User: I'd like to understand the surface that a designed minibinder covers on its target, a modified peptide from Lysobacter, and how changes to the binder alter the fit. The target sequence is: MANGKKGPKMDHKVVKRLLDGLSTDEGFRKKFQEDPAATLESIGYTAPTDDTEMAAGQCLTLQANQSLAPAEEIARDRDKIESLMSGIFGFIGTTGLTR
The starting binder is: SEAELKEKIRKLFKQAIKALRKNVTKNSKKPKEEIFDDSIDIIEKYLDEIAKELQKEGMSKKDAQLVKLVMIIILIQFLFELMNN

Here is the predicted structure of the unmutated complex.
């Protein structure tokens, strides 16, 4: 397997699971804000395991705390969010980012 | 239009990828944490523009920020690949 190419980690399935948890599950929302990397791993995201992973975890925690939408708004806009992300995942697949 | 929005967002995302590639290659001598911090500033700049475009087209501010968060995660994974290759 190629170095640093563990296959796509943030993909359609993970996004759907993330949106499900953030829109319906208060415990999931709390866990995501406290430890986004661990929460994402529980739904299929595989994080890198080195020194930059520790810094990434801190950055993700800050971003989650600043940007988490109310559950009801996420549920309302879910289809639009998934459609936009589908286009991005298609692009990423052709650039090798998701291999 | 919706098609124009999607294309603008893809272009901004491509520009972010190019800027990250440039940042990592130009600063390869720096500690990885400094490269990462600089790269996060780059990511936030481009994704803030994406979030503004989404809001102009009717997405709520909070939902645009959620899209930004998902894109941050994707770009951080790309950054890890750049820094470790």
């Amino acid at each position: 397997m190629a170095n640093g190419k563990k296959g796509p980690k943030m993909d359609h399935k993970v996004v759907k699971r993330l949106l499900d948890g953030l829109s319906t599950d208060e415990g999931f929302r709390k866990k995501f804000q406290e430890d986004p990397a661990a929460t994402l791993e529980s739904i299929g995201y595989t994080a890198p395991t080195d020194d930059t992973e520790m810094a990434a975890g801190q950055c993700l925690t800050l971003q989650a705390n600043q940007s988490l939408a109310p559950a009801e708004e996420i549920a309302r806009d879910r289809d639009k969010i998934e459609s936009l992300m589908s286009g991005i995942f298609g692009f990423i697949g052709t650039t090798g980012l998701t291999r | 239009s919706e098609a124009e929005l999607k294309e603008k967002i893809r272009k901004l995302f491509k520009q972010a990828i190019k800027a990250l590639r440039k940042n990592v290659t130009k600063n390869s001598k720096k500690p990885k944490e400094e490269i990462f911090d600089d790269s996060i500033d780059i990511i936030e700049k481009y994704l803030d523009e994406i979030a503004k475009e989404l809001q102009k087209e009717g997405m709520s501010k909070k939902d645009a920020q959620l899209v930004k968060l998902v894109m941050i995660i994707i770009l951080i994974q790309f950054l890890f690949e750049l820094m470790n290759n």
What does that surface look like?

Expert: It is mostly a greasy groove between target helices, lined by residues such as L18, L22, F32, L40, I74, M85, I88, F91 and I92. Charged residues sit around it: K9 on one side, E73, D77 and K80 on another. The binder's third helix lies along the groove and makes most of the contacts. Its first helix covers the target's I88, F91 and I92, while its second helix touches more lightly, near A55. Every structure and every ranking here is computed, not measured, so any of them may be wrong.

User: The first step combines F13Y, L66M and K68W. How does it do?

Expert: It ranks far lower than the starting design, which stays the best design so far. In that design, F13 on helix 1 rests against the target's I88, F91 and I92, L66 on helix 3 fills a space by L22 and I74, and K68 only grazes Q63. The model finds no reliable placement for the triple mutant, so there are no new contacts to compare. Tyrosine does bring a polar hydroxyl to a greasy site, which may hurt, but the three mutations can't be separated.

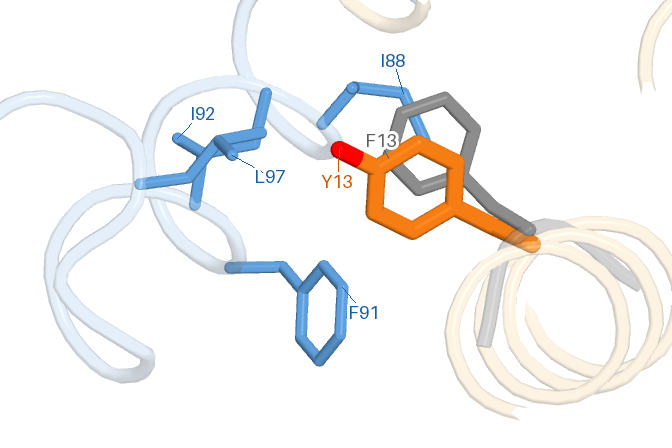
Close-up of F13Y, laid onto the earlier design's pose, with the old side chain in gray, the new one in orange and the target's I88, F91, I92 and L97 in blue. Throughout, dashed lines are the polar contacts of just the one model drawn; the description keeps to bonds found in a majority of the models.

User: Next, from the same design, come F36Y and L66P together. What happens?

Expert: This pair ranks lower, so the starting design is kept. F36 on helix 2 lies against the target's A55, and L66 again sits by L22 and I74. The variant has no trustworthy pose either. A likely reason is the proline, which generally disrupts a helix when placed in its middle, though F36Y changes at the same time and could contribute.

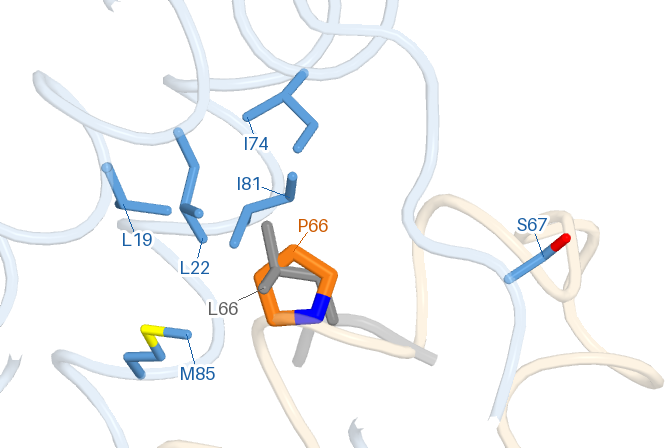
Close-up of L66P with the target's L19, L22, S67, I74, I81 and M85.

User: The following step is K6L with F13H, both on helix 1. How does that compare?

Expert: It ranks about level with the best design so far, and the starting design is retained. The binder's K6 gives up its hydrogen bond to the target's S83, and L6 rests on G87 instead. H13 still touches F91 and I92 but no longer I88. Nearby, the binder's E2 picks up a hydrogen bond to S83, which may help offset the loss. Histidine is still a flat aromatic ring, so it can plausibly keep part of phenylalanine's role.

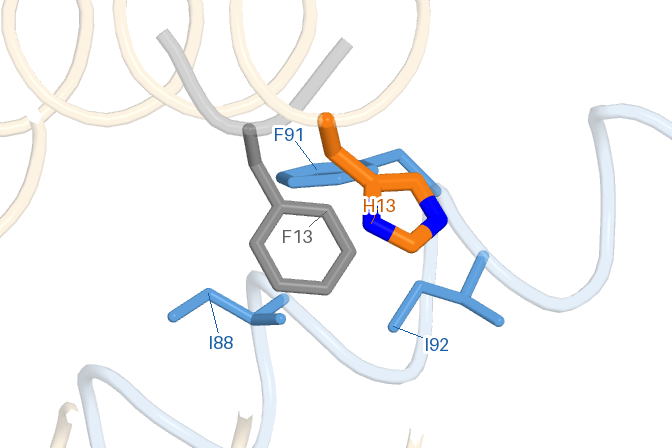
Close-up of F13H with the target's I88, F91 and I92.

User: Now L69Y and E81D on helix 3. Where does this step land?

Expert: It ranks higher and becomes the best design so far. L69 touches F32 and Q63 on the target; Y69 keeps both and also reaches L40 and L60. At the end of the helix, E81 has only a faint contact with the target's K5, whereas D81 forms a salt bridge with K9. The larger aromatic ring probably covers more of the greasy pocket, but the gain belongs to the pair, since neither mutation is tested alone.

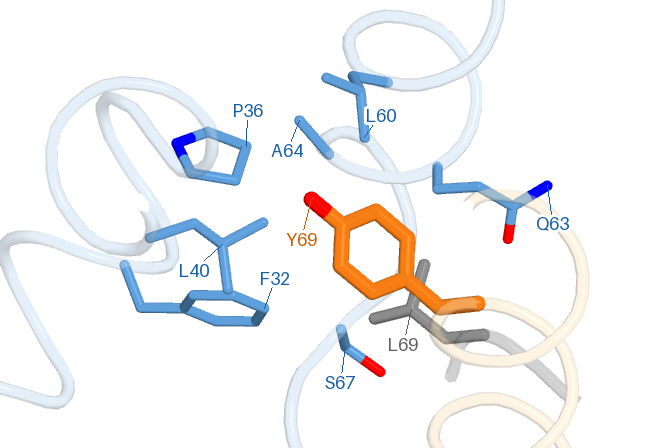
Close-up of L69Y with the target's F32, P36, L40, L60, Q63, A64 and S67.

User: With Y69 and D81 in place, the next step is L5R and D63S. What do the predictions say?

Expert: The score barely separates it from the best design so far, which is unchanged. Position 5 has no steady contact with the target before or after. D63, at the start of helix 3, sits uncomfortably close to the target's acidic E73 and D77; S63 removes that charge and hydrogen-bonds to D77. It also loses the contacts with E73 and I74, and Q77 elsewhere loses a bond to the backbone of M10. Relief from repulsion may be balanced by those losses.

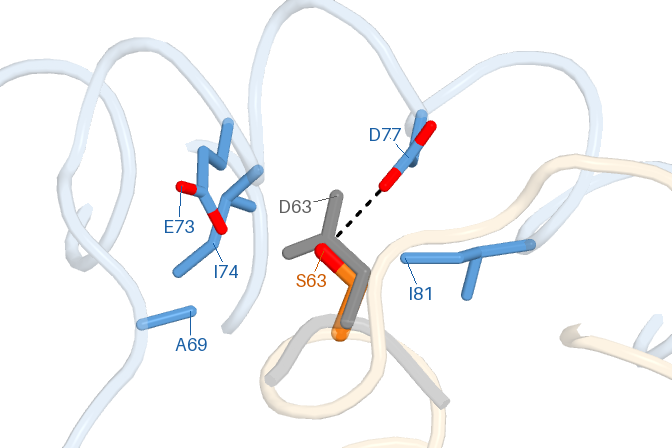
Close-up of D63S with the target's A69, E73, I74, D77 and I81.

User: Then Y69N and Q77Y are made together. How does the design fare?

Expert: It is far inferior by the score, and the best design so far stands. Y69 lies among the target's F32, L40, L60 and Q63, while Q77 touches K9 and Y45 and bonds to the backbone of M10. No confident placement emerges for the variant, so its own contacts can't be read. Asparagine is small and polar, a probable mismatch for that greasy pocket, although Q77Y may share the blame.

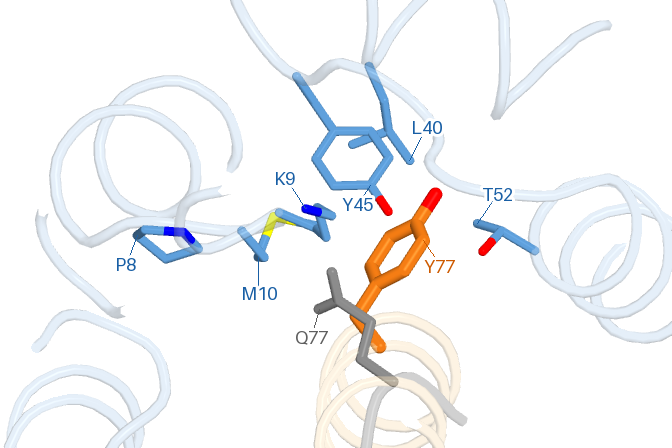
Close-up of Q77Y with the target's P8, K9, M10, L40, Y45 and T52.

User: The next step is Q65G with I72R, again on helix 3. What is the result?

Expert: It is superior by the score and becomes the best design so far. Q65 only brushes the target's Q66, while G65 makes a hydrogen bond to Q66 through its own backbone. I72 rests against Q63; R72 has just light contact with C59 and Q63. Y69 also gains a hydrogen bond to the backbone of L60. Having no side chain, glycine may let the binder's backbone come closer, but I72R came along with it, so the credit is shared.

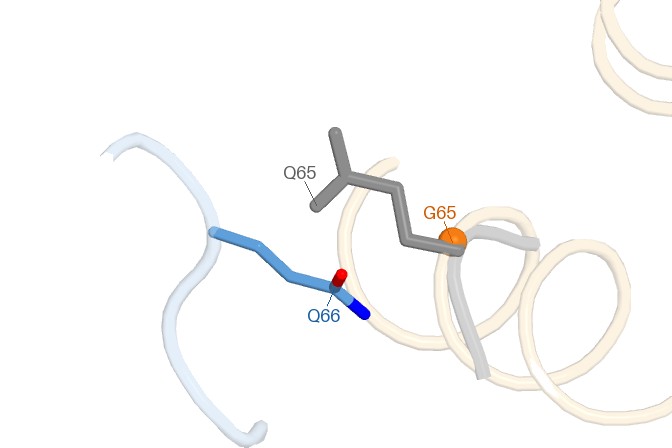
Close-up of Q65G with the target's Q66.

User: Now Y69R and F78N are tried. How do they rank?

Expert: Far lower, so Y69 and F78 stay. Y69 touches F32, L40, L60 and L62 on the target; R69 leaves them all and hydrogen-bonds to Q33 and Q66 instead. F78 gives up its contact with L97, and N78 has only a slight one with I92. A charged side chain is probably a poor replacement for an aromatic ring in this greasy pocket, though losing F78 may add to the damage.

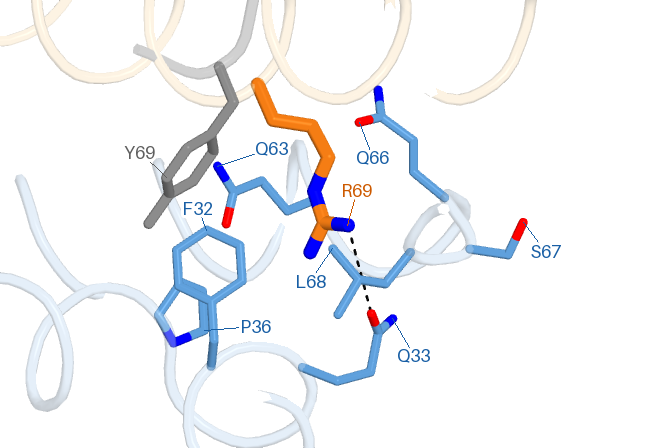
Close-up of Y69R with the target's F32, Q33, P36, Q63, Q66, S67 and L68.

User: The next step pairs R21L on helix 1 with M59E in a loop. What changes?

Expert: It is predicted to bind more weakly, and the best design so far is kept. R21 hydrogen-bonds to the backbone of L97 and touches R99; L21 has no steady contact. M59 lies on the target's K80 and I81. E59 forms a salt bridge with K80 but loses I81 and comes near the acidic D77. That repulsion may cancel some of the benefit of the salt bridge, but the contacts don't show which mutation costs more.

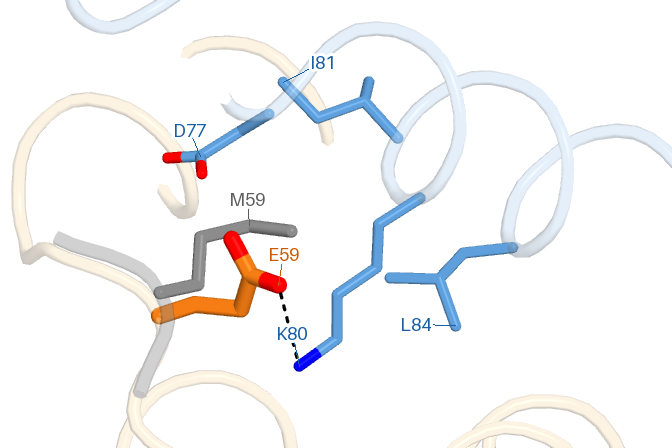
Close-up of M59E with the target's D77, K80, I81 and L84.

User: Next are E33Q on helix 2 and V70M on helix 3. How does the pair do?

Expert: It ranks higher and is the new best design so far. E33 has no steady contact, while Q33 touches the target's M54. V70 sits against M10 and M85; M70 lets go of M10, keeps M85 and reaches V15 and L18. Methionine's longer greasy side chain probably fills the groove more deeply. R10 also gains a hydrogen bond to the backbone of G87, so the improvement can't be pinned on a single change.

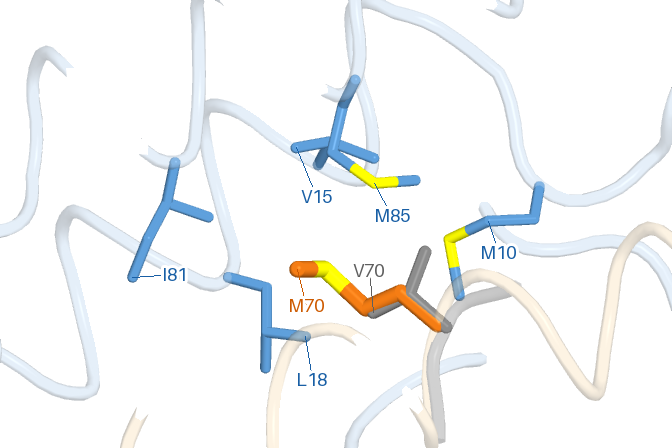
Close-up of V70M with the target's M10, V15, L18, I81 and M85.

User: The following step has three mutations on helix 3: D63N, I74T and Q77E. What is the outcome?

Expert: The triple is predicted to bind more tightly and takes over as the best design so far. N63 hydrogen-bonds to D77 and to the backbone of E73, where D63 placed a negative charge beside two acids. E77 keeps its contact with K9 and its bond to Y45, and adds one to the backbone of M10. T74 keeps I92 but loses M10 and F89. Better charge matching at 63 and 77 may outweigh that loss, though the three aren't tested apart.

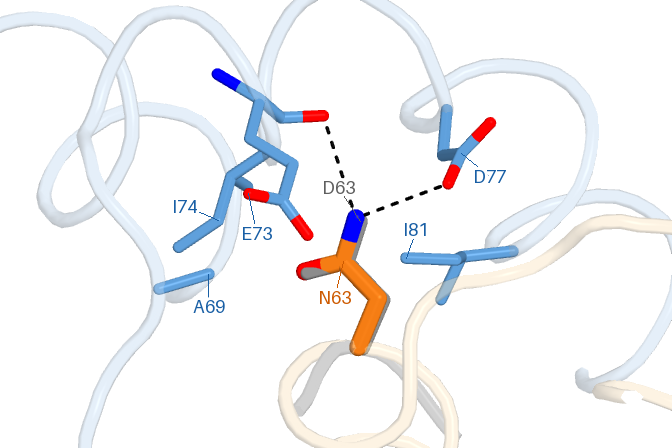
Close-up of D63N with the target's A69, E73, I74, D77 and I81.

User: Now Q33L and K62H. Where does that leave the design?

Expert: It ranks lower, so Q33 and K62 remain. Q33 has a slight contact with the target's M54, and L33 has an equally slight one with E53. K62 lies against S67 and A69; H62 keeps both and even adds a hydrogen bond to S67. On helix 2, F36 loses its contact with M54. These contacts don't clearly explain the drop.

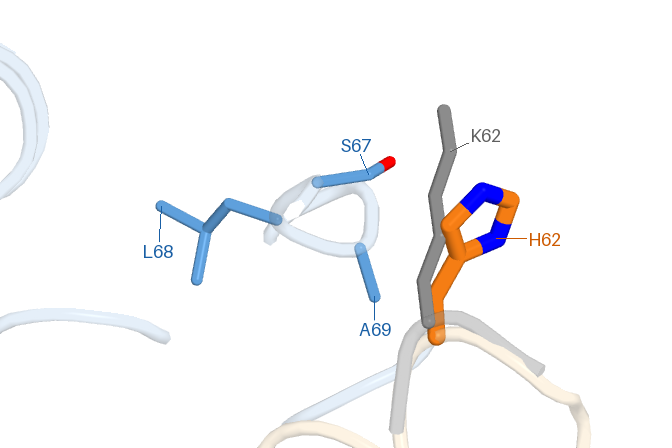
Close-up of K62H with the target's S67, L68 and A69.

User: Next come E2K and F80T, near opposite ends of the binder. Do they matter?

Expert: Hardly, by the score: the variant is on a par with the best design so far, which is retained. E2 has a faint contact with the target's K80, and K2 has none that lasts. F80 rests on P48, while T80 only grazes it. D81 also loses its salt bridge with K9, though E77 gains a bond to that residue's backbone. Phenylalanine at 80 may be near the edge of the interface, where a smaller side chain costs little.

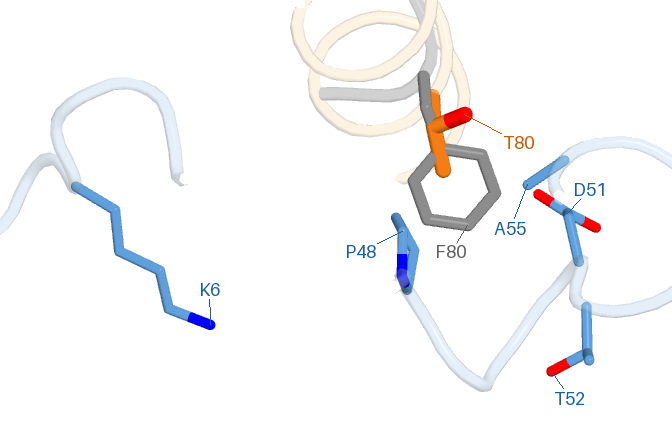
Close-up of F80T with the target's K6, P48, D51, T52 and A55.

User: The next step is K8L, K32R and K62E. What do the predictions give?

Expert: Essentially no change in rank, and the best design so far carries on. Positions 8 and 32 have no steady contact with the target in either version. E62 keeps K62's contacts with S67 and A69 and adds L68, but its charge now lies close to the acidic E73. The extra contact and the new repulsion may roughly cancel.

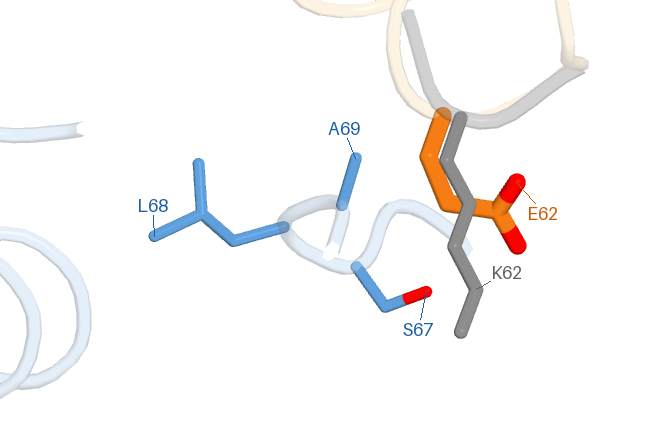
Close-up of K62E with the target's S67, L68 and A69.

User: Then K8L appears again, this time with I9V. Any difference?

Expert: None of note; the two designs rank about equally and the earlier one is kept. Position 8 again has no steady contact. I9 and V9 both rest on the target's L84. Valine is only slightly smaller and just as greasy, which probably explains why so little changes.

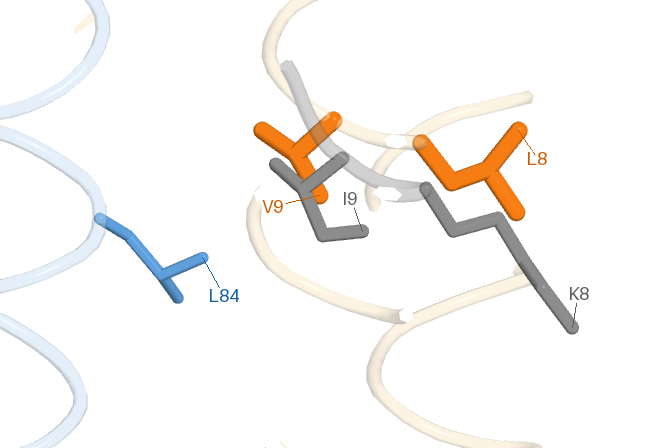
Close-up of I9V and K8L with the target's L84.

User: What about E2D with R10K, both on helix 1?

Expert: The score stays about where it was, and the best design so far is unchanged. D2 forms a salt bridge with K80, where E2 had only a faint contact. K10 still touches G87 but loses R10's contact with F91 and its hydrogen bond to the backbone of G87. The gain at one position may offset the loss at the other.

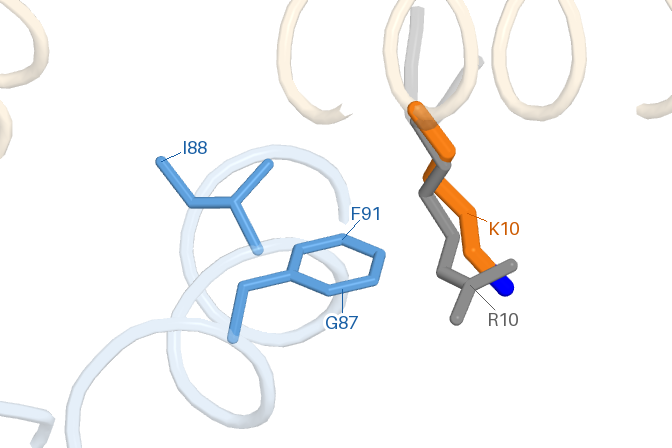
Close-up of R10K with the target's G87, I88 and F91.

User: And E2D, K14A and K62E together?

Expert: This one is also a near tie, so the best design so far is kept. D2 makes only a faint contact with K80 here, not a salt bridge. A14 still touches F91, as K14 did. E62 again gains L68 while sitting close to E73. Lysine's charge at position 14 has no visible partner on the target, so losing it plausibly costs little.

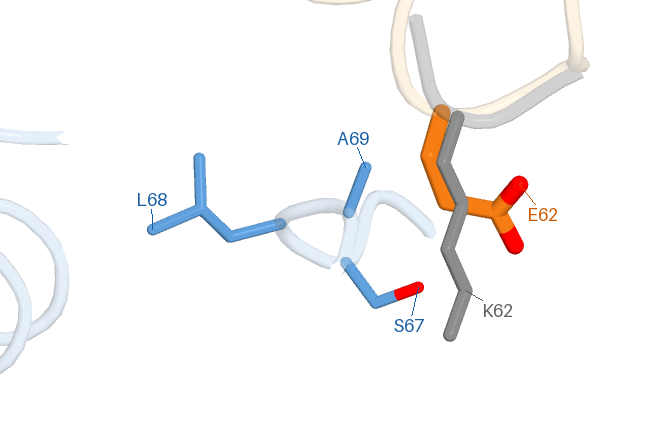
Close-up of K62E, from the step with E2D and K14A, with the target's S67, L68 and A69.

User: Which design comes out on top overall, and how does it differ from the start?

Expert: It is the one set by D63N/I74T/Q77E, which also carries L69Y/E81D, Q65G/I72R and E33Q/V70M. It ranks far higher than the starting design, and its modelled interface is confident. Its sequence is: SEAELKEKIRKLFKQAIKALRKNVTKNSKKPKQEIFDDSIDIIEKYLDEIAKELQKEGMSKKNAGLVKYMMRITLIEFLFDLMNN

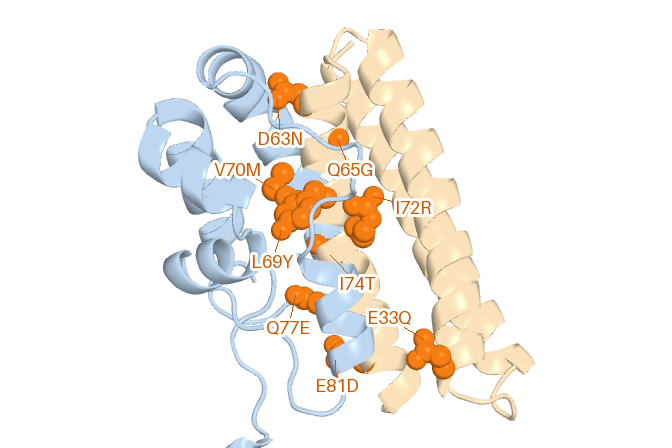
The whole final complex, with the target in pale blue, the binder in pale orange and the side chains that differ from the start as orange spheres.

User: So what does this target want from a binder?

Expert: Above all, the predictions favor a greasy third helix along the groove. Position 69 is the clearest case: tyrosine, in contact with F32, L40 and L60, appears in a step that ranks higher, while asparagine and arginine each appear in steps that rank far lower. At 70, a long, flexible, greasy side chain such as methionine looks suited to V15, L18 and M85. Leucine at 66 is best left alone, since both steps that replace it rank lower, though always with other mutations.

Around the rim, charge should complement the target. Near E73 and D77, position 63 seems better with a neutral polar side chain: asparagine is part of a gain, and serine part of a tie. Near K9, acids at 77 and 81 both arrive in improved designs. Glycine at 65 may help by allowing a backbone hydrogen bond to Q66.

On helix 1, a greasy residue at 9 suits L84, and an aromatic at 13 suits F91 and I92, although tyrosine there belongs to a step that fails badly. Positions 2, 8 and 14 look tolerant.

What to avoid is polar or charged groups in the pocket around F32 and L40, proline within helix 3, and new acids beside E73 or D77 unless something compensates. Most of these mutations were made in combination, so each lesson is a lead to test, not a rule.